# Nanobody recognition of LolB

The target was the outer-membrane lipoprotein LolB of Francisella tularensis subsp. holarctica.

Target sequence: CATTQTNVTAITTKTVFNQETTYHNLLKLKKWQANGFIGIIYDNQAESANYTYLQDGDNFSIKLYGPLGIGSIEIKGDTNSVSLANSKGQKLTAKDAKTLMLEQLGWYVPVEGLKYWIKAIAIPNIRQTSELNTNNLLSKLSQNGWSISYSNYQLVDSKYPLPTKIRMSRDNLTLKIVIKSWQI

Starting nanobody, numbered sequentially along the chain: QVQLQESGGGLVQPGGSLRLSCAASGRTGFVLAMGWFRQAPGKGREFVASIRRIRGTTDYTDSVKGRFTISRDNAKNTMYLQMNNLKPEDTATYYCARAFFGLFLDDEDEYDHWGQGTQVTVSS

A model of the two together, with the target as the first chain:
Amino acid sequence: CATTQTNVTAITTKTVFNQETTYHNLLKLKKWQANGFIGIIYDNQAESANYTYLQDGDNFSIKLYGPLGIGSIEIKGDTNSVSLANSKGQKLTAKDAKTLMLEQLGWYVPVEGLKYWIKAIAIPNIRQTSELNTNNLLSKLSQNGWSISYSNYQLVDSKYPLPTKIRMSRDNLTLKIVIKSWQI
Amino acid sequence: QVQLQESGGGLVQPGGSLRLSCAASGRTGFVLAMGWFRQAPGKGREFVASIRRIRGTTDYTDSVKGRFTISRDNAKNTMYLQMNNLKPEDTATYYCARAFFGLFLDDEDEYDHWGQGTQVTVSS
Repeated sequence: CATTQTNVTAITTKTVFNQETTYHNLLKLKKWQANGFIGIIYDNQAESANYTYLQDGDNFSIKLYGPLGIGSIEIKGDTNSVSLANSKGQKLTAKDAKTLMLEQLGWYVPVEGLKYWIKAIAIPNIRQTSELNTNNLLSKLSQNGWSISYSNYQLVDSKYPLPTKIRMSRDNLTLKIVIKSWQI
Repeated sequence: QVQLQESGGGLVQPGGSLRLSCAASGRTGFVLAMGWFRQAPGKGREFVASIRRIRGTTDYTDSVKGRFTISRDNAKNTMYLQMNNLKPEDTATYYCARAFFGLFLDDEDEYDHWGQGTQVTVSS
């Protein structure tokens, strides 16, 4: 049994990152895990959960669970399909991830874009606008109809400047993501 | 830490109405759905109705469709079951339940917290 904690250090106010280097380093990061809390606001109704989000190439798994691990649902998939599974392993699978989540959960996670946006980078080759903070890291990103803001960056493994707080919204859905830890 | 308390049960004649309440107390968290189940003596617990918190989608077992209405008041953290045109077959202990996450809300195993139950008796 191996338990590893990724090295995290503060980013000083004087550090200025190279935007192209940062983008390419984060784009190459294809396998990772993020853990934390997510707040979900839809039609002025709010919910929150703990999460574990694993990405491995095009494969992903987002597990949402309550306090003390009570209740869980896993959103799992790849480029071809997405499934929702409960803690008993019963599942539903579909090619249309957004529709499946809306029908079964009442909200959705934009899984194709989120694998980039959680790392504070834009999806490559798709129109976007952005703002940078004083460290030359993304503070805001607009892409595919989503408005995203980033804050409280930390340097992970002495290489990856990654945010710990993300707010993202589209239409009547807002996701507030807190990242407590990474495994890279 | 969440406690659920049912109220509103009682004795009613066939064709009558009752309104059950389920008040939730204690630490609140993410609550995907709530539901009502019932258990007649000597039988297993069966699904009656469910309601999702976001968008308010409801579902009912076939034998109560058109007669029972589930609703919620999020400000009071209370769920209701309006039961009209009651039949002797509706006689049971009615339980409210909460699912923090649940995919198949007609399955009692999806629910992580349960109330103590309230008796509904429909006399013939």

All structures and outcomes were computed predictions, and none was measured in the laboratory.

## The CDR2 and CDR3 loops

In the first mutant, p.Thr57Arg/p.Phe101Leu, the original binder Thr57 had no stable contact, while Phe101 lay against target Ala49, Leu64, Tyr65 and Gly71 to Ile73. Predicted binding improved, and this became the parent sequence. Arg57 hydrogen-bonded to the backbone of target Glu103, and Leu101 kept the same neighbours except Ala49. Either the added bond or the smaller hydrophobic side chain may have helped.

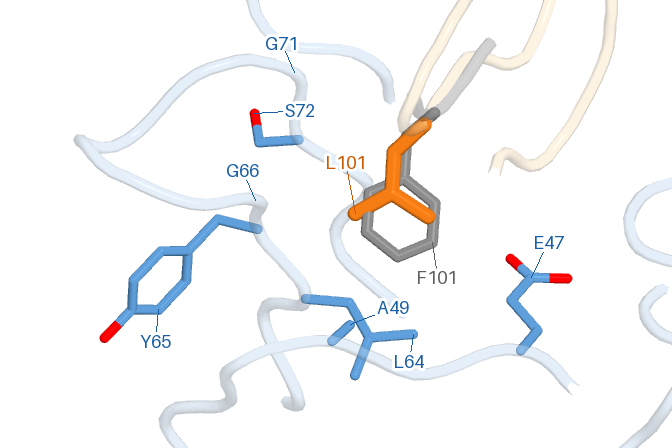
Binder p.Phe101Leu near target Leu64 and Tyr65, with the old side chain gray, the new one orange and target residues blue. Each close-up shows one of several predicted models, with close polar atoms joined by dashes; only those that persist from model to model count as bonds in the text.

The mutant p.Phe30Ile/p.Phe100Tyr replaced a ring beside target Ala46 and Glu47 and another beside Ala49, Gly66 and Pro67. Predicted binding was essentially unchanged, so the parent sequence stayed. Ile30 touched target Glu47 and Ser48, while Tyr100 retained Gly66 and Pro67 and hydrogen-bonded to the Ser48 backbone. That bond may only have repaid the cost of removing water from the hydroxyl.

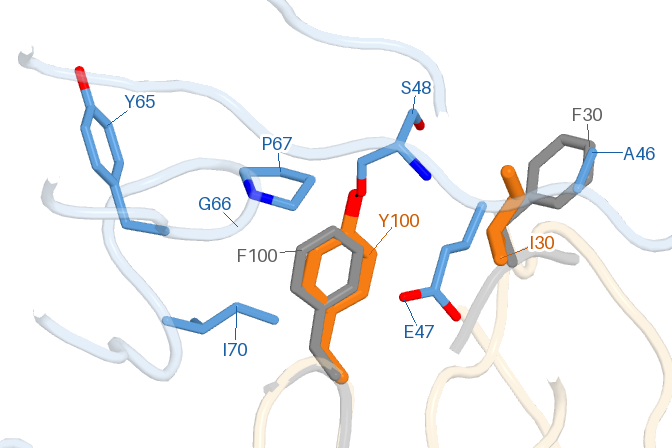
Binder p.Phe30Ile/p.Phe100Tyr near target Glu47, Ser48 and Pro67.

With p.Phe100Asn, the ring on target Ala49, Gly66 and Pro67 was replaced alone. This reduced predicted binding. Asn100 only grazed target Gly66, Pro67 and Ile70, suggesting that a short amide could not cover this nonpolar loop.

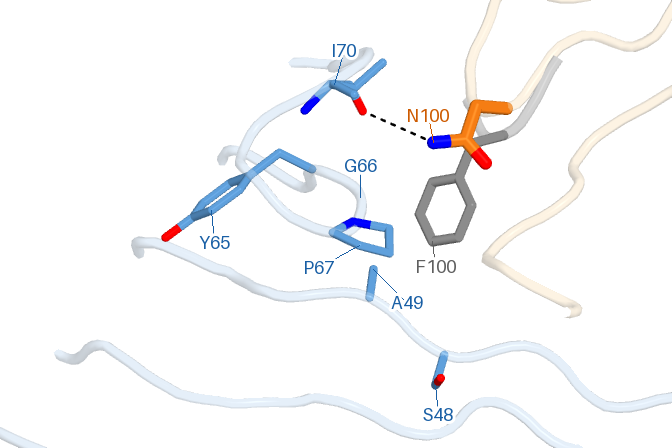
Binder p.Phe100Asn beside target Gly66, Pro67 and Ile70.

Next, p.Arg55Ser/p.Leu103Lys altered an arginine resting on target Tyr42 and Gly106 and a leucine against Leu84, Ala85 and Gln104. Predicted binding was greatly reduced. The complex could not be modelled reliably, so any explanation is tentative: lysine may have brought charge into a nonpolar patch, or the arginine's contacts may have been missed.

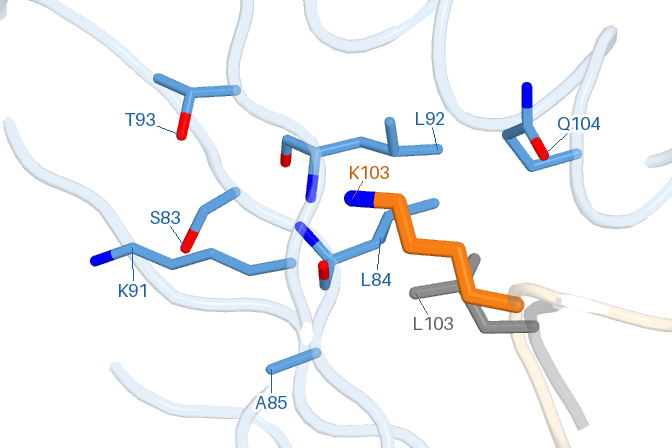
Binder p.Leu103Lys, overlaid on the parent's pose, near target Leu84, Ala85 and Gln104.

## CDR1 and the flanks of CDR3

Before p.Phe30Trp/p.Arg98Asp, binder Phe30 touched target Ala46 and Glu47, and Arg98 brushed target Ile70. The pair reduced predicted binding. Trp30 lay against target Ser48 and Pro67, and Asp98 found no lasting partner. Either the added bulk or the charge reversal could have been responsible.

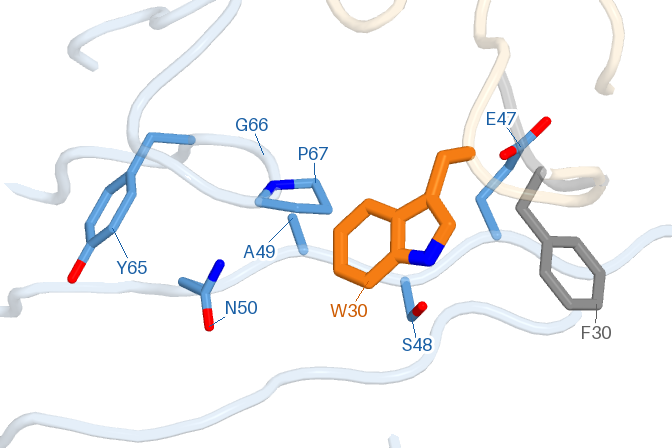
Binder p.Phe30Trp near target Ser48 and Pro67.

The mutant p.Phe30Ser/p.Leu32Asn replaced the same phenylalanine and a leucine that only skimmed target Glu47, Ile73 and Leu105. Predicted binding improved greatly, and both substitutions entered the parent sequence. Ser30 hydrogen-bonded to the backbone of target Ala46 and Ser48 and touched Glu47, while Asn32 remained peripheral. Binder Ile54 and Leu101 also reached target Ala46 and Ala49, respectively. A small polar side chain probably let the loop approach this strand, although Asn32 may have contributed.

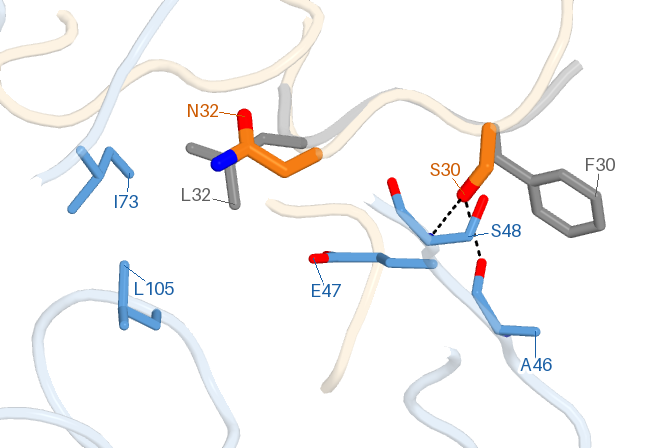
Binder p.Phe30Ser/p.Leu32Asn near target Ala46, Glu47 and Ser48.

The substitution p.Asp112Gln changed a residue in marginal contact with target Ile70. It improved predicted binding and was carried forward. Gln112 settled against Ile70, plausibly because a longer, neutral side chain suited a hydrophobic neighbour. Backbone hydrogen bonds also appeared from binder Gly29 to target Ser48 and from binder Arg53 to target Gln45, although Ser30 lost its hold on target Ala46 and Glu47.

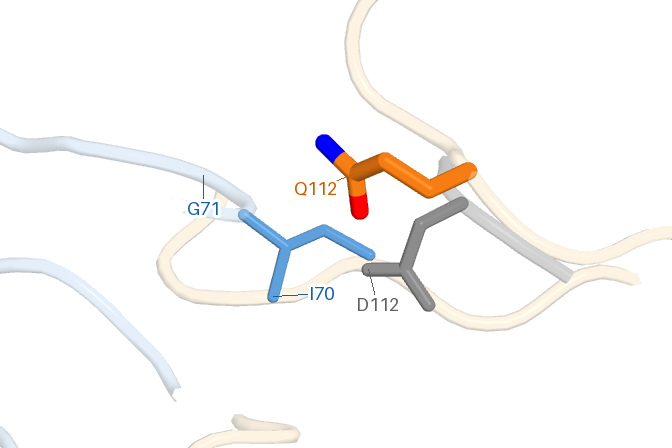
Binder p.Asp112Gln beside target Ile70 and Gly71.

## The Ser48 strand and the hydrophobic centre of the site

In p.Gly29Tyr/p.Leu101Glu, the glycine had paired with the backbone of target Ser48, and the leucine had occupied the patch around Leu64, Tyr65 and Ile73. A large reduction in predicted binding followed. No dependable arrangement of the complex emerged. A buried carboxylate or crowding at the strand might each explain the result.

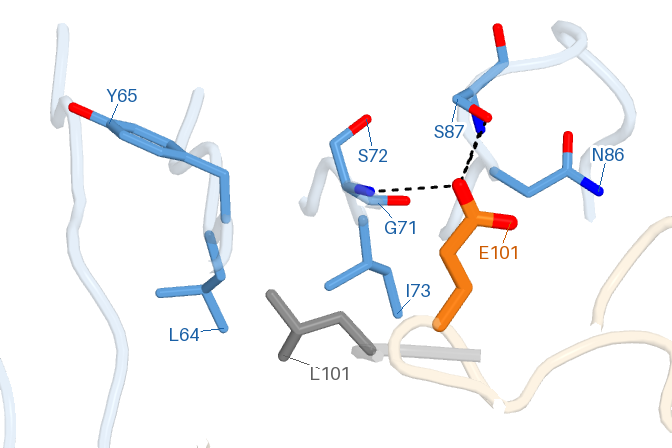
Binder p.Leu101Glu near target Leu64, Tyr65 and Ile73.

The mutant p.Leu101Phe/p.Leu103Ser exchanged the leucine in that patch and the one on target Leu84 and Ala85. Predicted binding was sharply reduced. Phe101 kept the same partners, but Ser103 moved to target Gln104, pairing with its backbone. Binder Arg52 lost Gln104, and the Gly29 bond disappeared. Lost hydrophobic packing may have mattered, as may the larger ring.

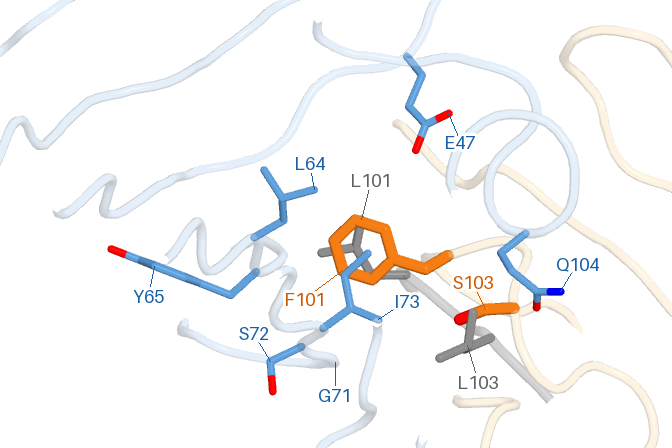
Binder p.Leu101Phe/p.Leu103Ser near target Tyr65, Ile73 and Gln104.

On its own, p.Ser30Trp replaced the serine bonded to the backbone of target Ser48. It greatly reduced predicted binding. Trp30 touched target Phe37 and Ser48, but the serine's hydrogen bond was gone, along with those of binder Gly29 and Arg53. The indole probably held the loops away from the strand.

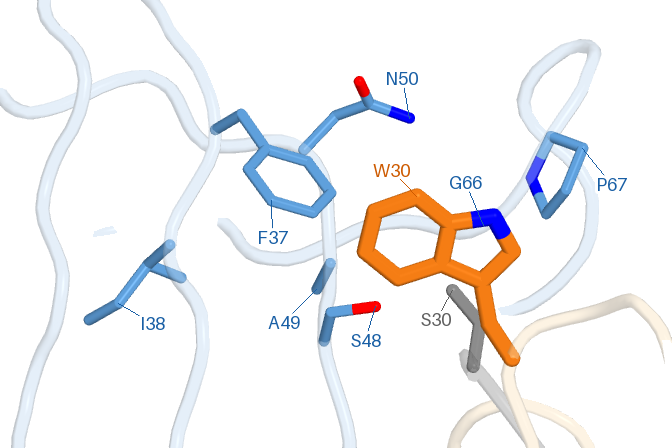
Binder p.Ser30Trp near target Phe37 and Ser48.

With p.Leu101Phe/p.Leu103Ile, the leucines at the target's Tyr65 and Leu84 patches were changed again. Predicted binding was much reduced. Phe101 retained its neighbours, and Ile103 added target Ile73, Asn86 and Leu92, so local contacts did not explain the outcome. The strand bonds of binder Gly29 and Arg53 were lost, hinting that altered side-chain shape had shifted the nanobody.

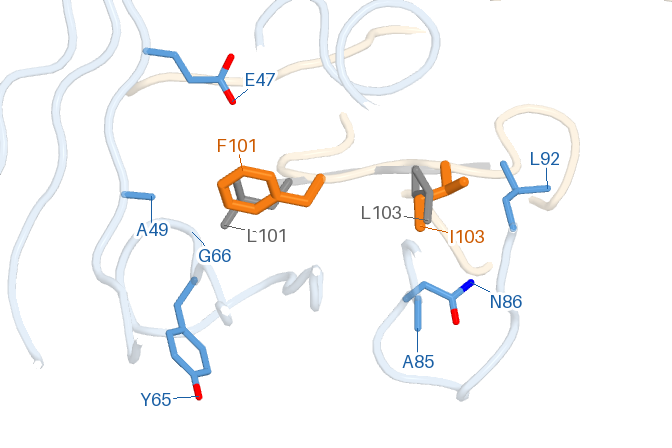
Binder p.Leu101Phe/p.Leu103Ile near target Tyr65, Ala85 and Leu92.

## The target surface from Tyr42 to Ser48

The mutant p.Ser30Lys/p.Ile54Leu changed the serine at target Ser48 and an isoleucine nestled among target Ile40, Tyr42, Gln45 to Glu47, Gly106 and Trp107. The reduction in predicted binding was large. Lys30 lay on target Ala46 and Glu47 without the serine's bond, and Leu54 lost Ile40, Ala46 and Gly106. Either side chain could have spoiled the fit along the strand.

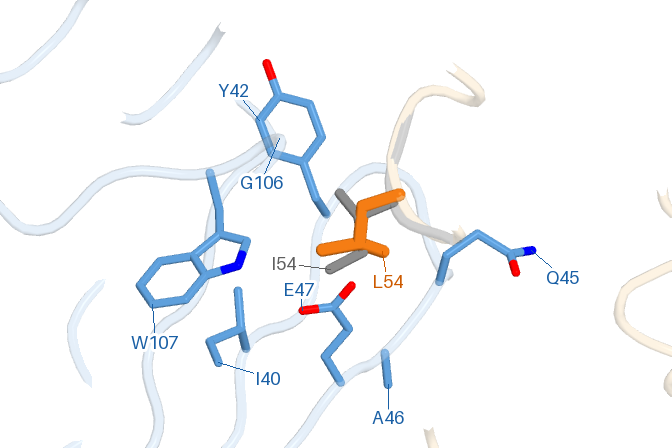
Binder p.Ile54Leu near target Ile40, Tyr42 and Trp107.

The substitution p.Arg55Thr removed an arginine that touched target Tyr42 and Gly106 and made a backbone hydrogen bond with Gln45. Predicted binding was strongly reduced. Thr55 kept only Gly106, and binder Gly29 and Arg53 lost their strand bonds. Threonine was probably too short to cover Tyr42, which may also have applied to the earlier Ser55.

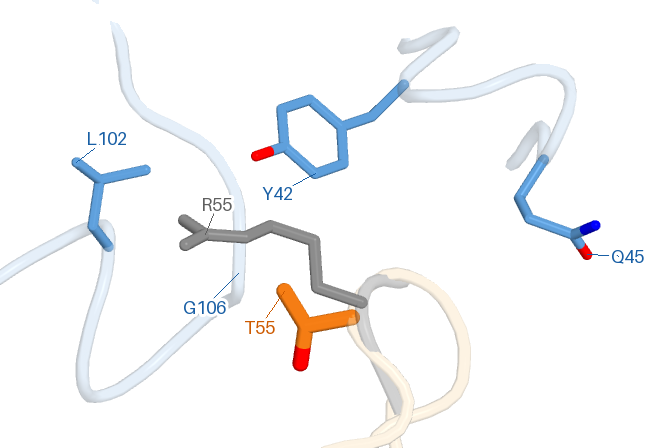
Binder p.Arg55Thr near target Tyr42, Gln45 and Gly106.

In p.Ile54Phe/p.Glu110Asp, the isoleucine beside target Tyr42 was replaced along with a glutamate that touched and hydrogen-bonded to target Asn86. Together they greatly reduced predicted binding. Phe54 kept all its neighbours except Ala46, and Asp110 kept the bond but not the packing. Binder Gly29, Arg53 and Arg55 lost their backbone bonds, perhaps through crowding by the ring, though the shorter acid could not be excluded.

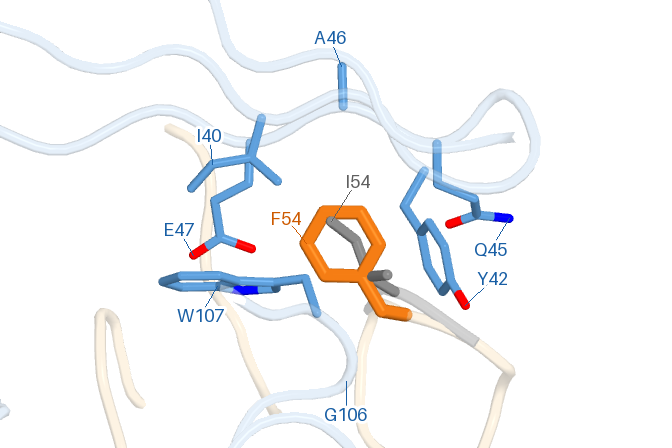
Binder p.Ile54Phe near target Tyr42, Ala46 and Trp107.

The substitution p.Ser30Phe put the starting residue in place of the serine bonded to target Ser48. Predicted binding was greatly reduced. Phe30 rested on target Ser48, Ala49 and Pro67 without that bond, and binder Arg53 and Arg55 lost their bonds to target Gln45. This reversal supported a role for the small, polar serine itself.

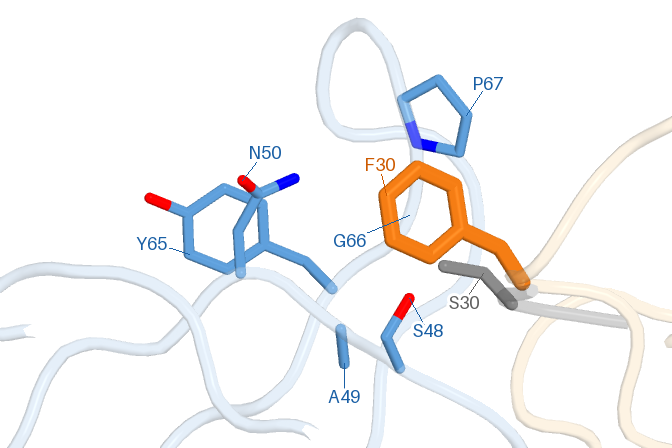
Binder p.Ser30Phe near target Ser48, Ala49 and Pro67.

## The whole interface

The best design was p.Phe30Ser/p.Leu32Asn/p.Thr57Arg/p.Phe101Leu/p.Asp112Gln, with a confidently modelled interface and predicted binding greatly improved over the start.

Final sequence: QVQLQESGGGLVQPGGSLRLSCAASGRTGSVNAMGWFRQAPGKGREFVASIRRIRGRTDYTDSVKGRFTISRDNAKNTMYLQMNNLKPEDTATYYCARAFLGLFLDDEDEYQHWGQGTQVTVSS

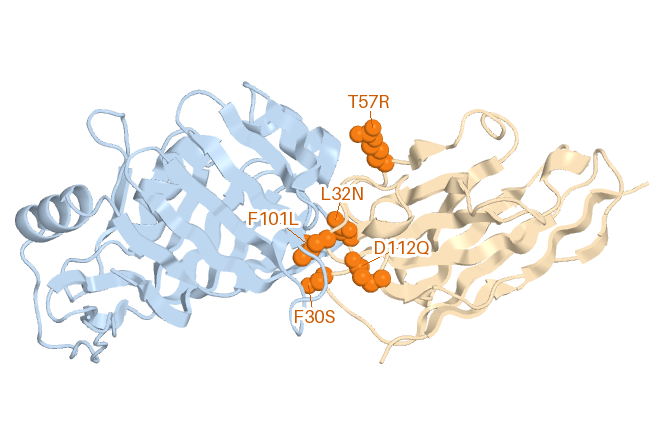
The final complex, with the target pale blue, the binder pale orange and side chains that differ from the start as orange spheres.

The predictions favored a binder that hydrogen-bonded along the target strand from Gln45 to Ser48, using Gly29, a small polar Ser30, Arg53 and a long Arg55, with Ile54 packed alongside. In CDR3 they favored an aromatic residue at 100 against target Pro67, leucines at 101 and 103 on the nonpolar patches, and neutral Gln112 by target Ile70. Binder Arg52 and Arg57 bonded to the target's helix backbone, Phe104 covered target Leu92, and Asp107 and Asp109 paired with target Lys88, though none was tested alone.

They disfavored bulky rings at binder position 30 and short polar residues at 55 or 100. On the evidence of paired substitutions only, charge at 101 or 103 and reshaping at 54 were also best avoided. Extra side-chain contacts did not appear to compensate for lost hydrogen bonds to the strand.